Interviewer: A tyrosine sits on a loop beside a largely helical site on our target, the molybdopterin synthase catalytic subunit from Hippea. The binder is a 65-residue miniprotein.

Target sequence: MFDLNNELKKIKEESNKGNLGMILVHNGVVRATSKNGKPIKQMIVSYDEKKLDELIERINALDYIEKSIIWINKGKLNIGDDIMYVIMAGNRRKDLLPLFEQTIETIKNEIVKEAEE

Starting binder: NKKERILLREEILYRMGGNKERYEKAVKLLIDKGWVEKKDGEPYITDKATMLDIIFYVDELRKEQ

Predicted starting complex, target first:
Amino acid sequence: MFDLNNELKKIKEESNKGNLGMILVHNGVVRATSKNGKPIKQMIVSYDEKKLDELIERINALDYIEKSIIWINKGKLNIGDDIMYVIMAGNRRKDLLPLFEQTIETIKNEIVKEAEE
Amino acid sequence: NKKERILLREEILYRMGGNKERYEKAVKLLIDKGWVEKKDGEPYITDKATMLDIIFYVDELRKEQ
């Protein structure tokens, strides 16, 4: 189980790069209905672990990033369950927001597979 | 909320410190890689790259100054 509050606390306590000016958090959650308005009973989530690790490494190598964490709840999920957390801690909003949005897009389009039932 | 749209030109220029010469050099390099093309003077991402690819590459160029 992912513990968001604990991870945020660790980021602040372990900060040592001088890049901590903000933290962005994305939490994907299983919706009750699909984009088409049809009910969803369950969602099956999988992801490419190698691609995810490589993405995390590339993000963490950026000089304005303090720490990034991406957690994906692989398996069979119920309505209201967490699908993922993307946490990006870094220096300035204008650097982070575009990276954050594109990171989430890449995760959804190239790394995670979601099957609704 | 309003849908925010980030023009590729504005993003590259910002990451190049607002410097027009550095911007033009970065765009030329991206065109040489096949990742960007110009239409009516405006840069567009080709199907050979994603916006994330552009961000990573331009951030590396930023370090060279």
């Amino acid at each position: 189980m992912f513990d968001l509050n604990n991870e945020l606390k660790k980021i602040k306590e372990e900060s040592n790069k001088g890049n901590l000016g903000m933290i962005l958090v994305h939490n994907g959650v299983v919706r009750a209905t699909s984009k088409n308005g049809k009910p969803i009973k369950q969602m099956i989530v999988s992801y490419d672990e190698k691609k995810l690790d490589e993405l995390i490494e590339r993000i963490n190598a950026l000089d304005y990033i303090e720490k990034s964490i991406i957690w994906i709840n692989k398996g069979k999920l119920n309505i209201g369950d967490d699908i993922m957390y993307v946490i990006m801690a870094g220096n300035r909003r204008k650097d982070l927001l575009p990276l954050f949005e594109q990171t989430i897009e890449t995760i959804k389009n190239e790394i995670v597979k979601e099957a609704e039932e | 909320n309003k849908k925010e749209r980030i023009l590729l030109r504005e993003e590259i220029l910002y990451r190049m410190g607002g410097n027009k010469e550095r911007y033009e050099k970065a765009v030329k390099l991206l065109i040489d890689k096949g990742w960007v093309e110009k239409k009516d003077g405006e840069p567009y991402i080709t199907d050979k790259a994603t916006m994330l690819d552009i961000i990573f590459y331009v951030d590396e160029l930023r370090k060279e100054q």

How do they meet?

Designer: The binder's first helix lies against target K94, D95 and P98, and reaches that tyrosine, Y64. Its third helix covers target L55, I59, L99, Q102 and the loop. All structures and effects on binding here are computed estimates, untested by experiment. Each round is compared with the reference, the best design so far.

Interviewer: We begin with L52I+K63Y. Binder L52 rests on target Q102 and T106, and binder K63 on target D63. What happens?

Designer: Predicted binding is about the same, so the reference stays. I52 touches target L99 and Q102, while Y63 lies against target L62 and D63 and hydrogen-bonds to the loop backbone. Binder E60 gains a salt bridge to target R58, but binder R62 loses its bridge to target D95. The gains and losses may cancel.

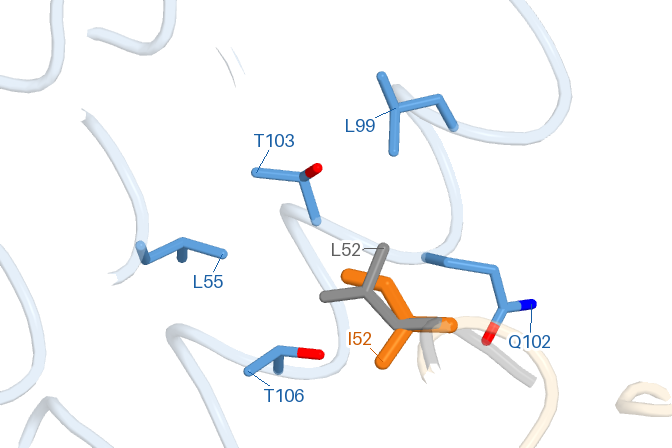
L52I near target L99, Q102 and T106, with the old side chain gray, the new one orange and target residues blue. Only one of the repeated predictions is pictured each time, with dashes for its possible hydrogen bonds; the description keeps to bonds found in a majority of the models.

Interviewer: Next is L7F+E11Q. Binder L7 has no steady contact, and E11 sits against target P98.

Designer: Predicted binding is stronger, and this becomes the reference. F7 now meets P98, Q11 keeps touching it, and binder I6 lets go. Aromatic rings pack well against proline, which may explain the gain, though removing the glutamate's charge could also contribute.

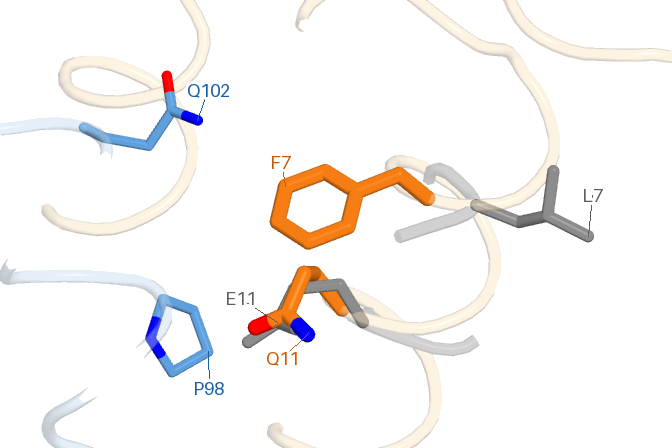
L7F and E11Q with target P98 and Q102.

Interviewer: What about R15I+I55K+K63L? Binder R15 hydrogen-bonds to target Y64 and the D95 backbone, I55 touches target Q102, and K63 meets target A61 and D63.

Designer: That is far inferior by the score, with no reliable placement of the binder. Isoleucine cannot make arginine's hydrogen bonds, and lysine brings charge to a packing position. Either could hurt, but the three substitutions can't be separated.

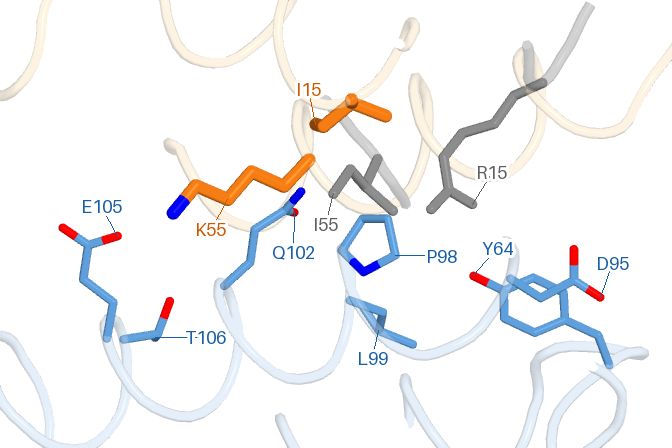
R15I and I55K with target Y64, D95, P98, L99 and Q102.

Interviewer: F7W enlarges the binder ring lying on target P98. How does it fare?

Designer: The score is essentially unchanged, and F7 stays. Tryptophan only grazes P98, so its extra surface apparently adds no useful packing.

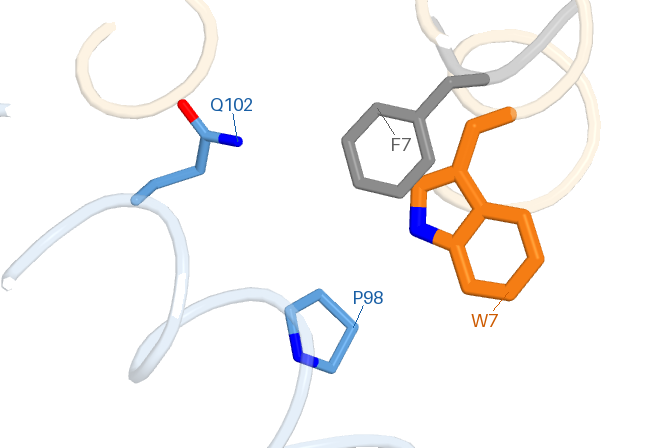
F7W beside target P98 and Q102.

Interviewer: And I55V, where the binder's isoleucine contacts target Q102?

Designer: Predicted binding is much weaker, and the binder has no dependable pose. Valine is just one carbon shorter. In the starting model, I55 also touches target P98 and L99, so I infer that it fills a snug space where that reach matters.

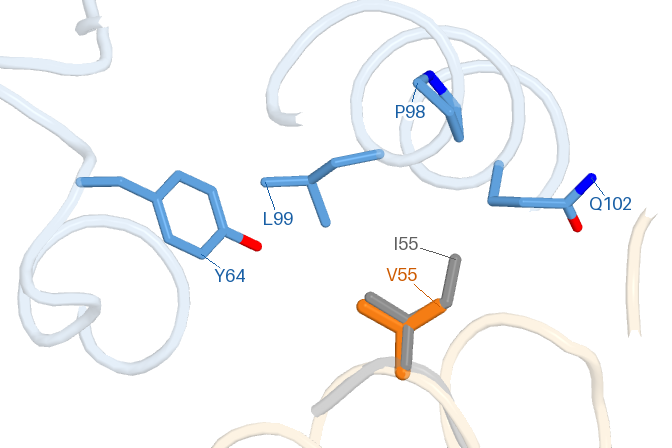
I55V among target Y64, P98, L99 and Q102.

Interviewer: Then Y14A. Binder Y14 lies against target K94 and D95 and hydrogen-bonds to D95.

Designer: It is inferior by the score, and the docking becomes uncertain. Alanine offers neither the ring's surface nor its hydroxyl, and both may help hold the first helix in place.

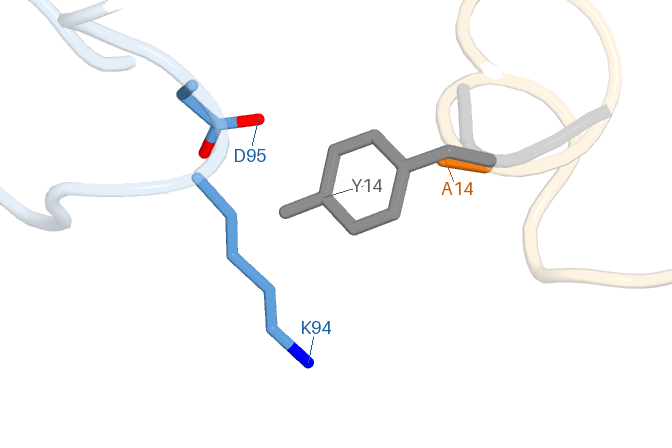
Y14A next to target K94 and D95.

Interviewer: How about M51V+I55T+K63V? Binder M51 and I55 both touch target Q102, and K63 sits at the target loop.

Designer: Weaker predicted binding, again without a trustworthy pose. All three new side chains are short and branch near the backbone, which suits helices poorly. Shortening binder position 55 is a suspect, but the drop is smaller than with I55V alone, so these effects don't simply add.

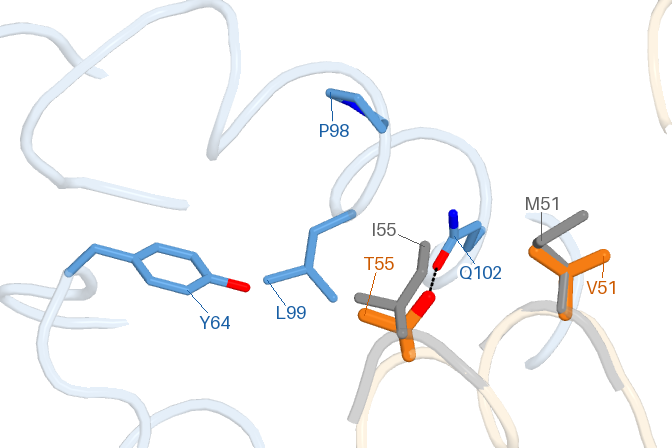
M51V and I55T with target P98, L99 and Q102.

Interviewer: Now L52I alone, replacing the binder leucine on target Q102 and T106.

Designer: It is level with the reference by the score, so leucine remains. Isoleucine keeps Q102 and trades T106 for target L99 and T103. This patch seems to accept either shape of a similarly sized hydrophobic group.

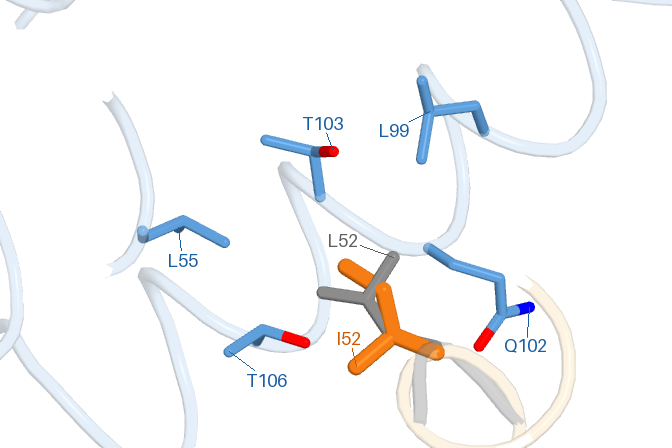
L52I with target L99, Q102, T103 and T106.

Interviewer: Y14T puts a different hydroxyl where the binder's tyrosine meets target K94 and D95. What follows?

Designer: Predicted binding is weaker. Threonine makes no lasting contact with the target. Its hydroxyl is probably too close to the backbone to reach D95, and it has no ring to lay along K94.

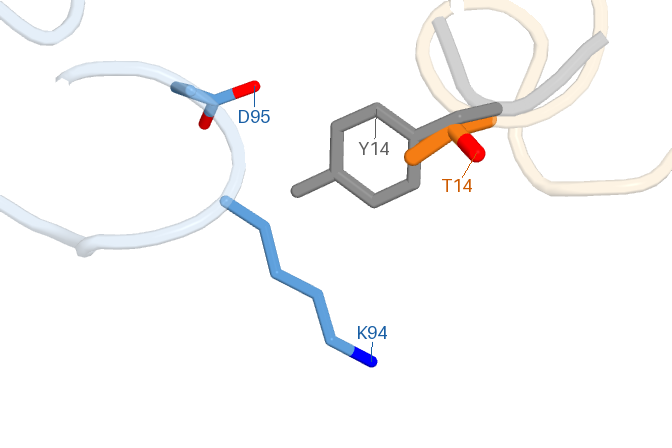
Y14T near target K94 and D95.

Interviewer: V58L changes a residue in the binder's third helix that has no steady target contact.

Designer: It is superior by the score and is carried forward. Leucine makes no steady contact either, so the interface doesn't explain the gain. Leucine favors helices more than valine does and might steady the binder's fold, but that is an inference.

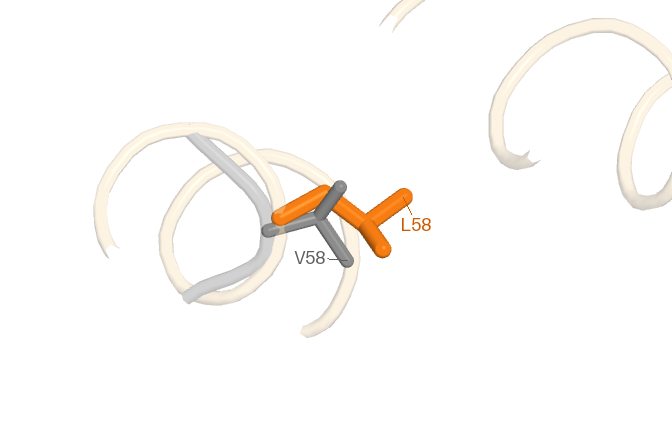
V58L in the binder, with no target residue close enough to be drawn.

Interviewer: Next comes I6E+K63R+E64Q. In the reference, binder I6 and E64 have no steady hold on the target, and K63 only brushes target A61 and D63.

Designer: Predicted binding is stronger, and all three join the reference. E6 and Q64 make no steady contact, and R63 just grazes target D63, so contacts offer little explanation. Surface charge or helix stability could be involved, and no single substitution can take the credit.

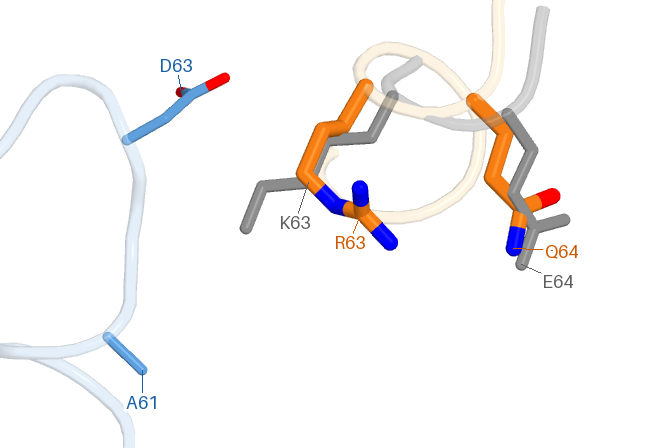
K63R and E64Q near target A61 and D63.

Interviewer: What does F56L do? Binder F56 nestles among target L55, R58, I59 and L62.

Designer: Predicted binding becomes far weaker. Leucine keeps target R58 and L62 but no longer reaches target L55 or I59, and binder I55 loses a contact with target L99. Being hydrophobic seems insufficient here, since the broad ring spans a patch that leucine only partly covers.

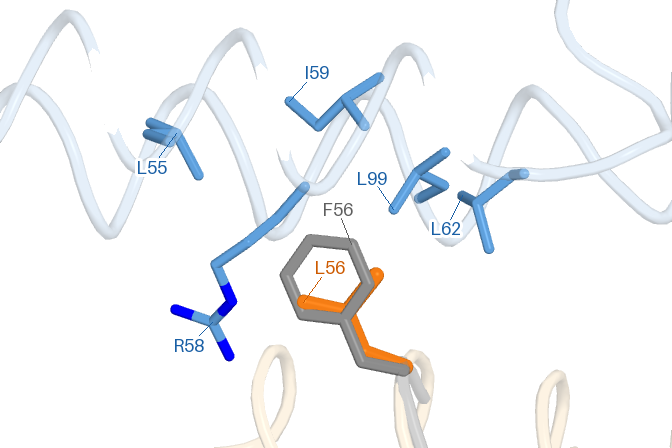
F56L among target L55, R58, I59, L62 and L99.

Interviewer: Consider Q11D+L52P+D59R. Binder Q11 touches target P98, and L52 touches Q102 and T106. Binder D59 lies on target L62 and Y64, hydrogen-bonding to the tyrosine.

Designer: The variant is greatly inferior by the score, and no clear pose emerges. Proline can disrupt the third helix, while arginine reverses the charge at binder position 59 and replaces a hydrogen-bond acceptor. Both are plausible causes, and Q11D may contribute too.

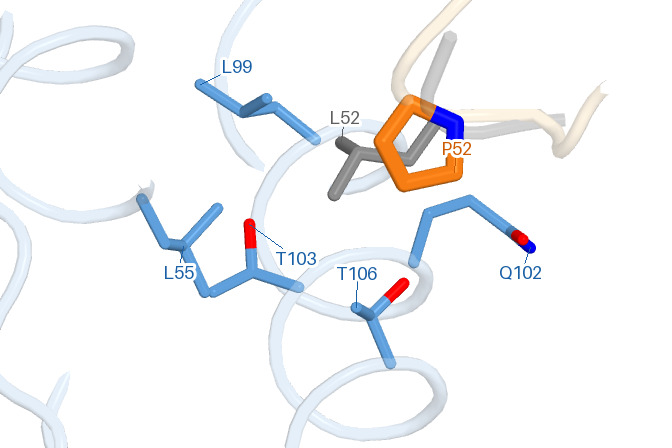
L52P near target L99, Q102 and T106, with the variant laid onto the earlier design's pose.

Interviewer: Y14W offers a larger ring in place of the binder tyrosine on target K94 and D95.

Designer: Much weaker predicted binding results. Yet tryptophan still hydrogen-bonds to D95 and packs against target K94 and R92, so the contacts don't account for a drop that large. With alanine and threonine also falling short, the position may need tyrosine's particular size and geometry.

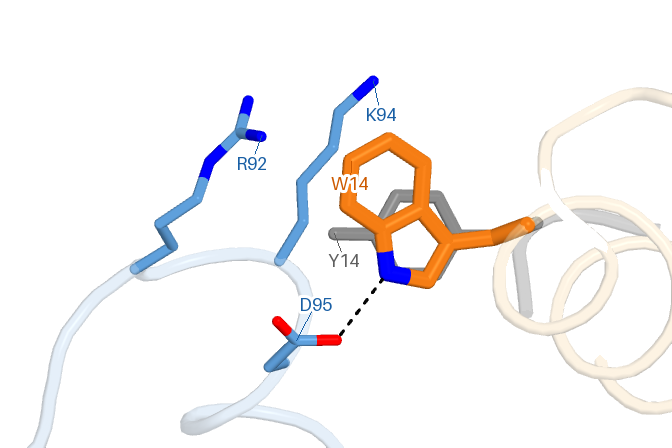
Y14W with target R92, K94 and D95.

Interviewer: And Y14H+M51N+F56T? Those binder residues normally meet target K94 and D95, target Q102, and the patch around target I59, respectively.

Designer: The combination is inferior by the score. H14 retains K94 and the hydrogen bond to D95, and N51 still touches Q102, but T56 reaches only target L62. Binder I55 loses target L99, and binder D59 comes close to target D95, another negative charge. New contacts from binder L52 to target R58 and binder R63 to target D63 apparently don't compensate. The lost packing resembles F56L, though the milder drop cautions against blaming one substitution.

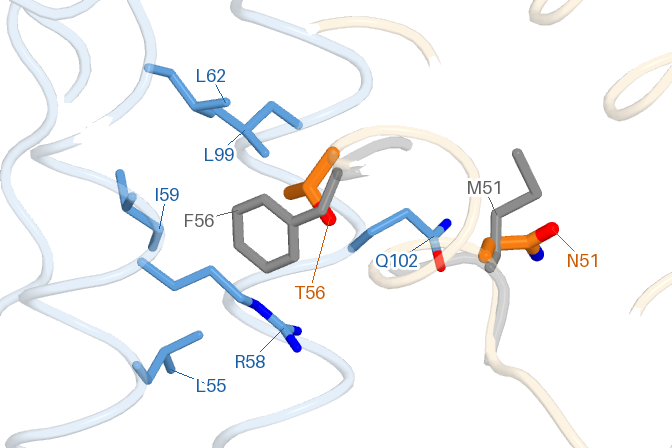
M51N and F56T with target L55, R58, I59, L62 and Q102.

Interviewer: Take M51S+D59L+R63H. Binder M51 rests on target Q102, D59 hydrogen-bonds to target Y64, and R63 skims target D63.

Designer: Predicted binding is far weaker, and the binder adopts a different pose. S51 hydrogen-bonds to target K51 and E110, H63 bonds to target D95, and L59 only brushes its target neighbors. Losing the aspartate's bond to Y64 may help displace the helix, although that substitution isn't isolated. New hydrogen bonds need not mean a better fit.

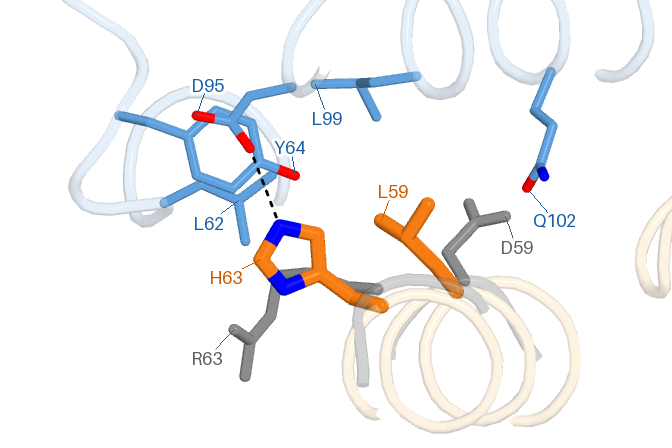
D59L and R63H with target L62, Y64, D95, L99 and Q102, with the old binder laid onto the new pose.

Interviewer: What of L52A+R62M? Binder L52 covers target Q102 and T106, and binder R62 forms a salt bridge with target D95.

Designer: By the score it is far inferior, and the binder's placement is unresolved. Alanine removes most of a hydrophobic side chain, and methionine cannot form a salt bridge. Either loss, or both, could be responsible.

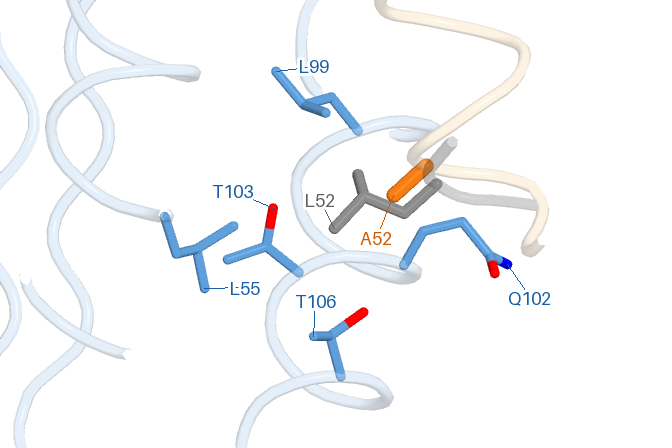
L52A near target L99, Q102, T103 and T106.

Interviewer: R15K keeps the positive charge on the binder residue that hydrogen-bonds to target Y64 and the D95 backbone. How does it compare?

Designer: Predicted binding is weaker. Lysine makes a salt bridge with D95 but loses both original hydrogen bonds, and binder D59 ends up near the like-charged D95. Arginine's branched tip can engage separate partners at once, which probably matters more here than charge alone.

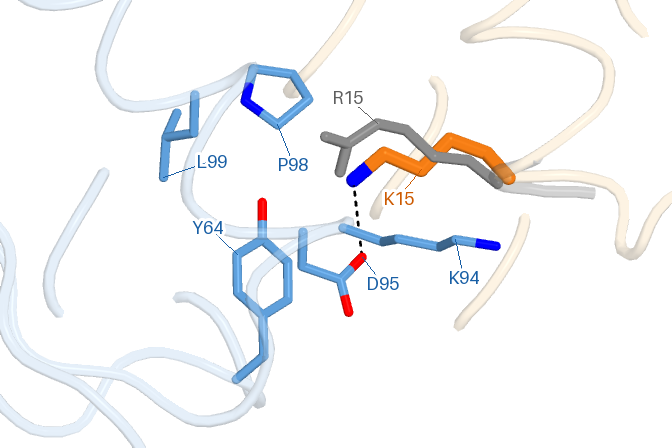
R15K with target Y64, K94, D95, P98 and L99.

Interviewer: Which design comes out best overall?

Designer: The reference carrying I6E+L7F+E11Q+V58L+K63R+E64Q. Its predicted binding is far stronger than the starting design's, and its interface is confidently modeled.

Final binder: NKKEREFLREQILYRMGGNKERYEKAVKLLIDKGWVEKKDGEPYITDKATMLDIIFYLDELRRQQ

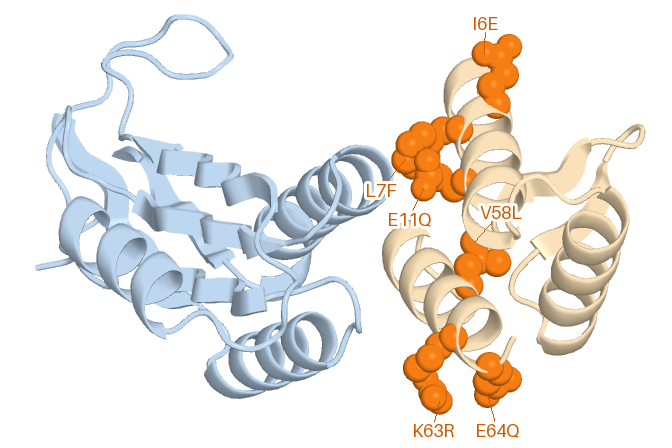
The final complex, with the target pale blue, the binder pale orange and side chains that differ from the start as orange spheres.

Interviewer: So what does this target want from a binder?

Designer: The predictions favor a hydrophobic center on the third helix. That means phenylalanine at binder 56 across target L55, R58, I59 and L62, isoleucine at 55 against target P98, L99 and Q102, and leucine or isoleucine at 52 beside Q102.

Around it, they favor precisely placed polar groups: tyrosine at binder 14 for target K94 and D95, and arginine at 15 linking target Y64 to the D95 backbone. Binder M51 on target Q102, D59 on target Y64 and R62 on target D95 also look worth keeping, though each is changed only alongside other substitutions.

The predicted gains come at the edges or away from the interface, with binder F7 and Q11 together over target P98, leucine at 58, and the set of E6, R63 and Q64. The models argue against shrinking binder 55 or 56, replacing Y14, trading R15 for lysine and, less directly, putting proline or a positive charge into the third helix's packing center.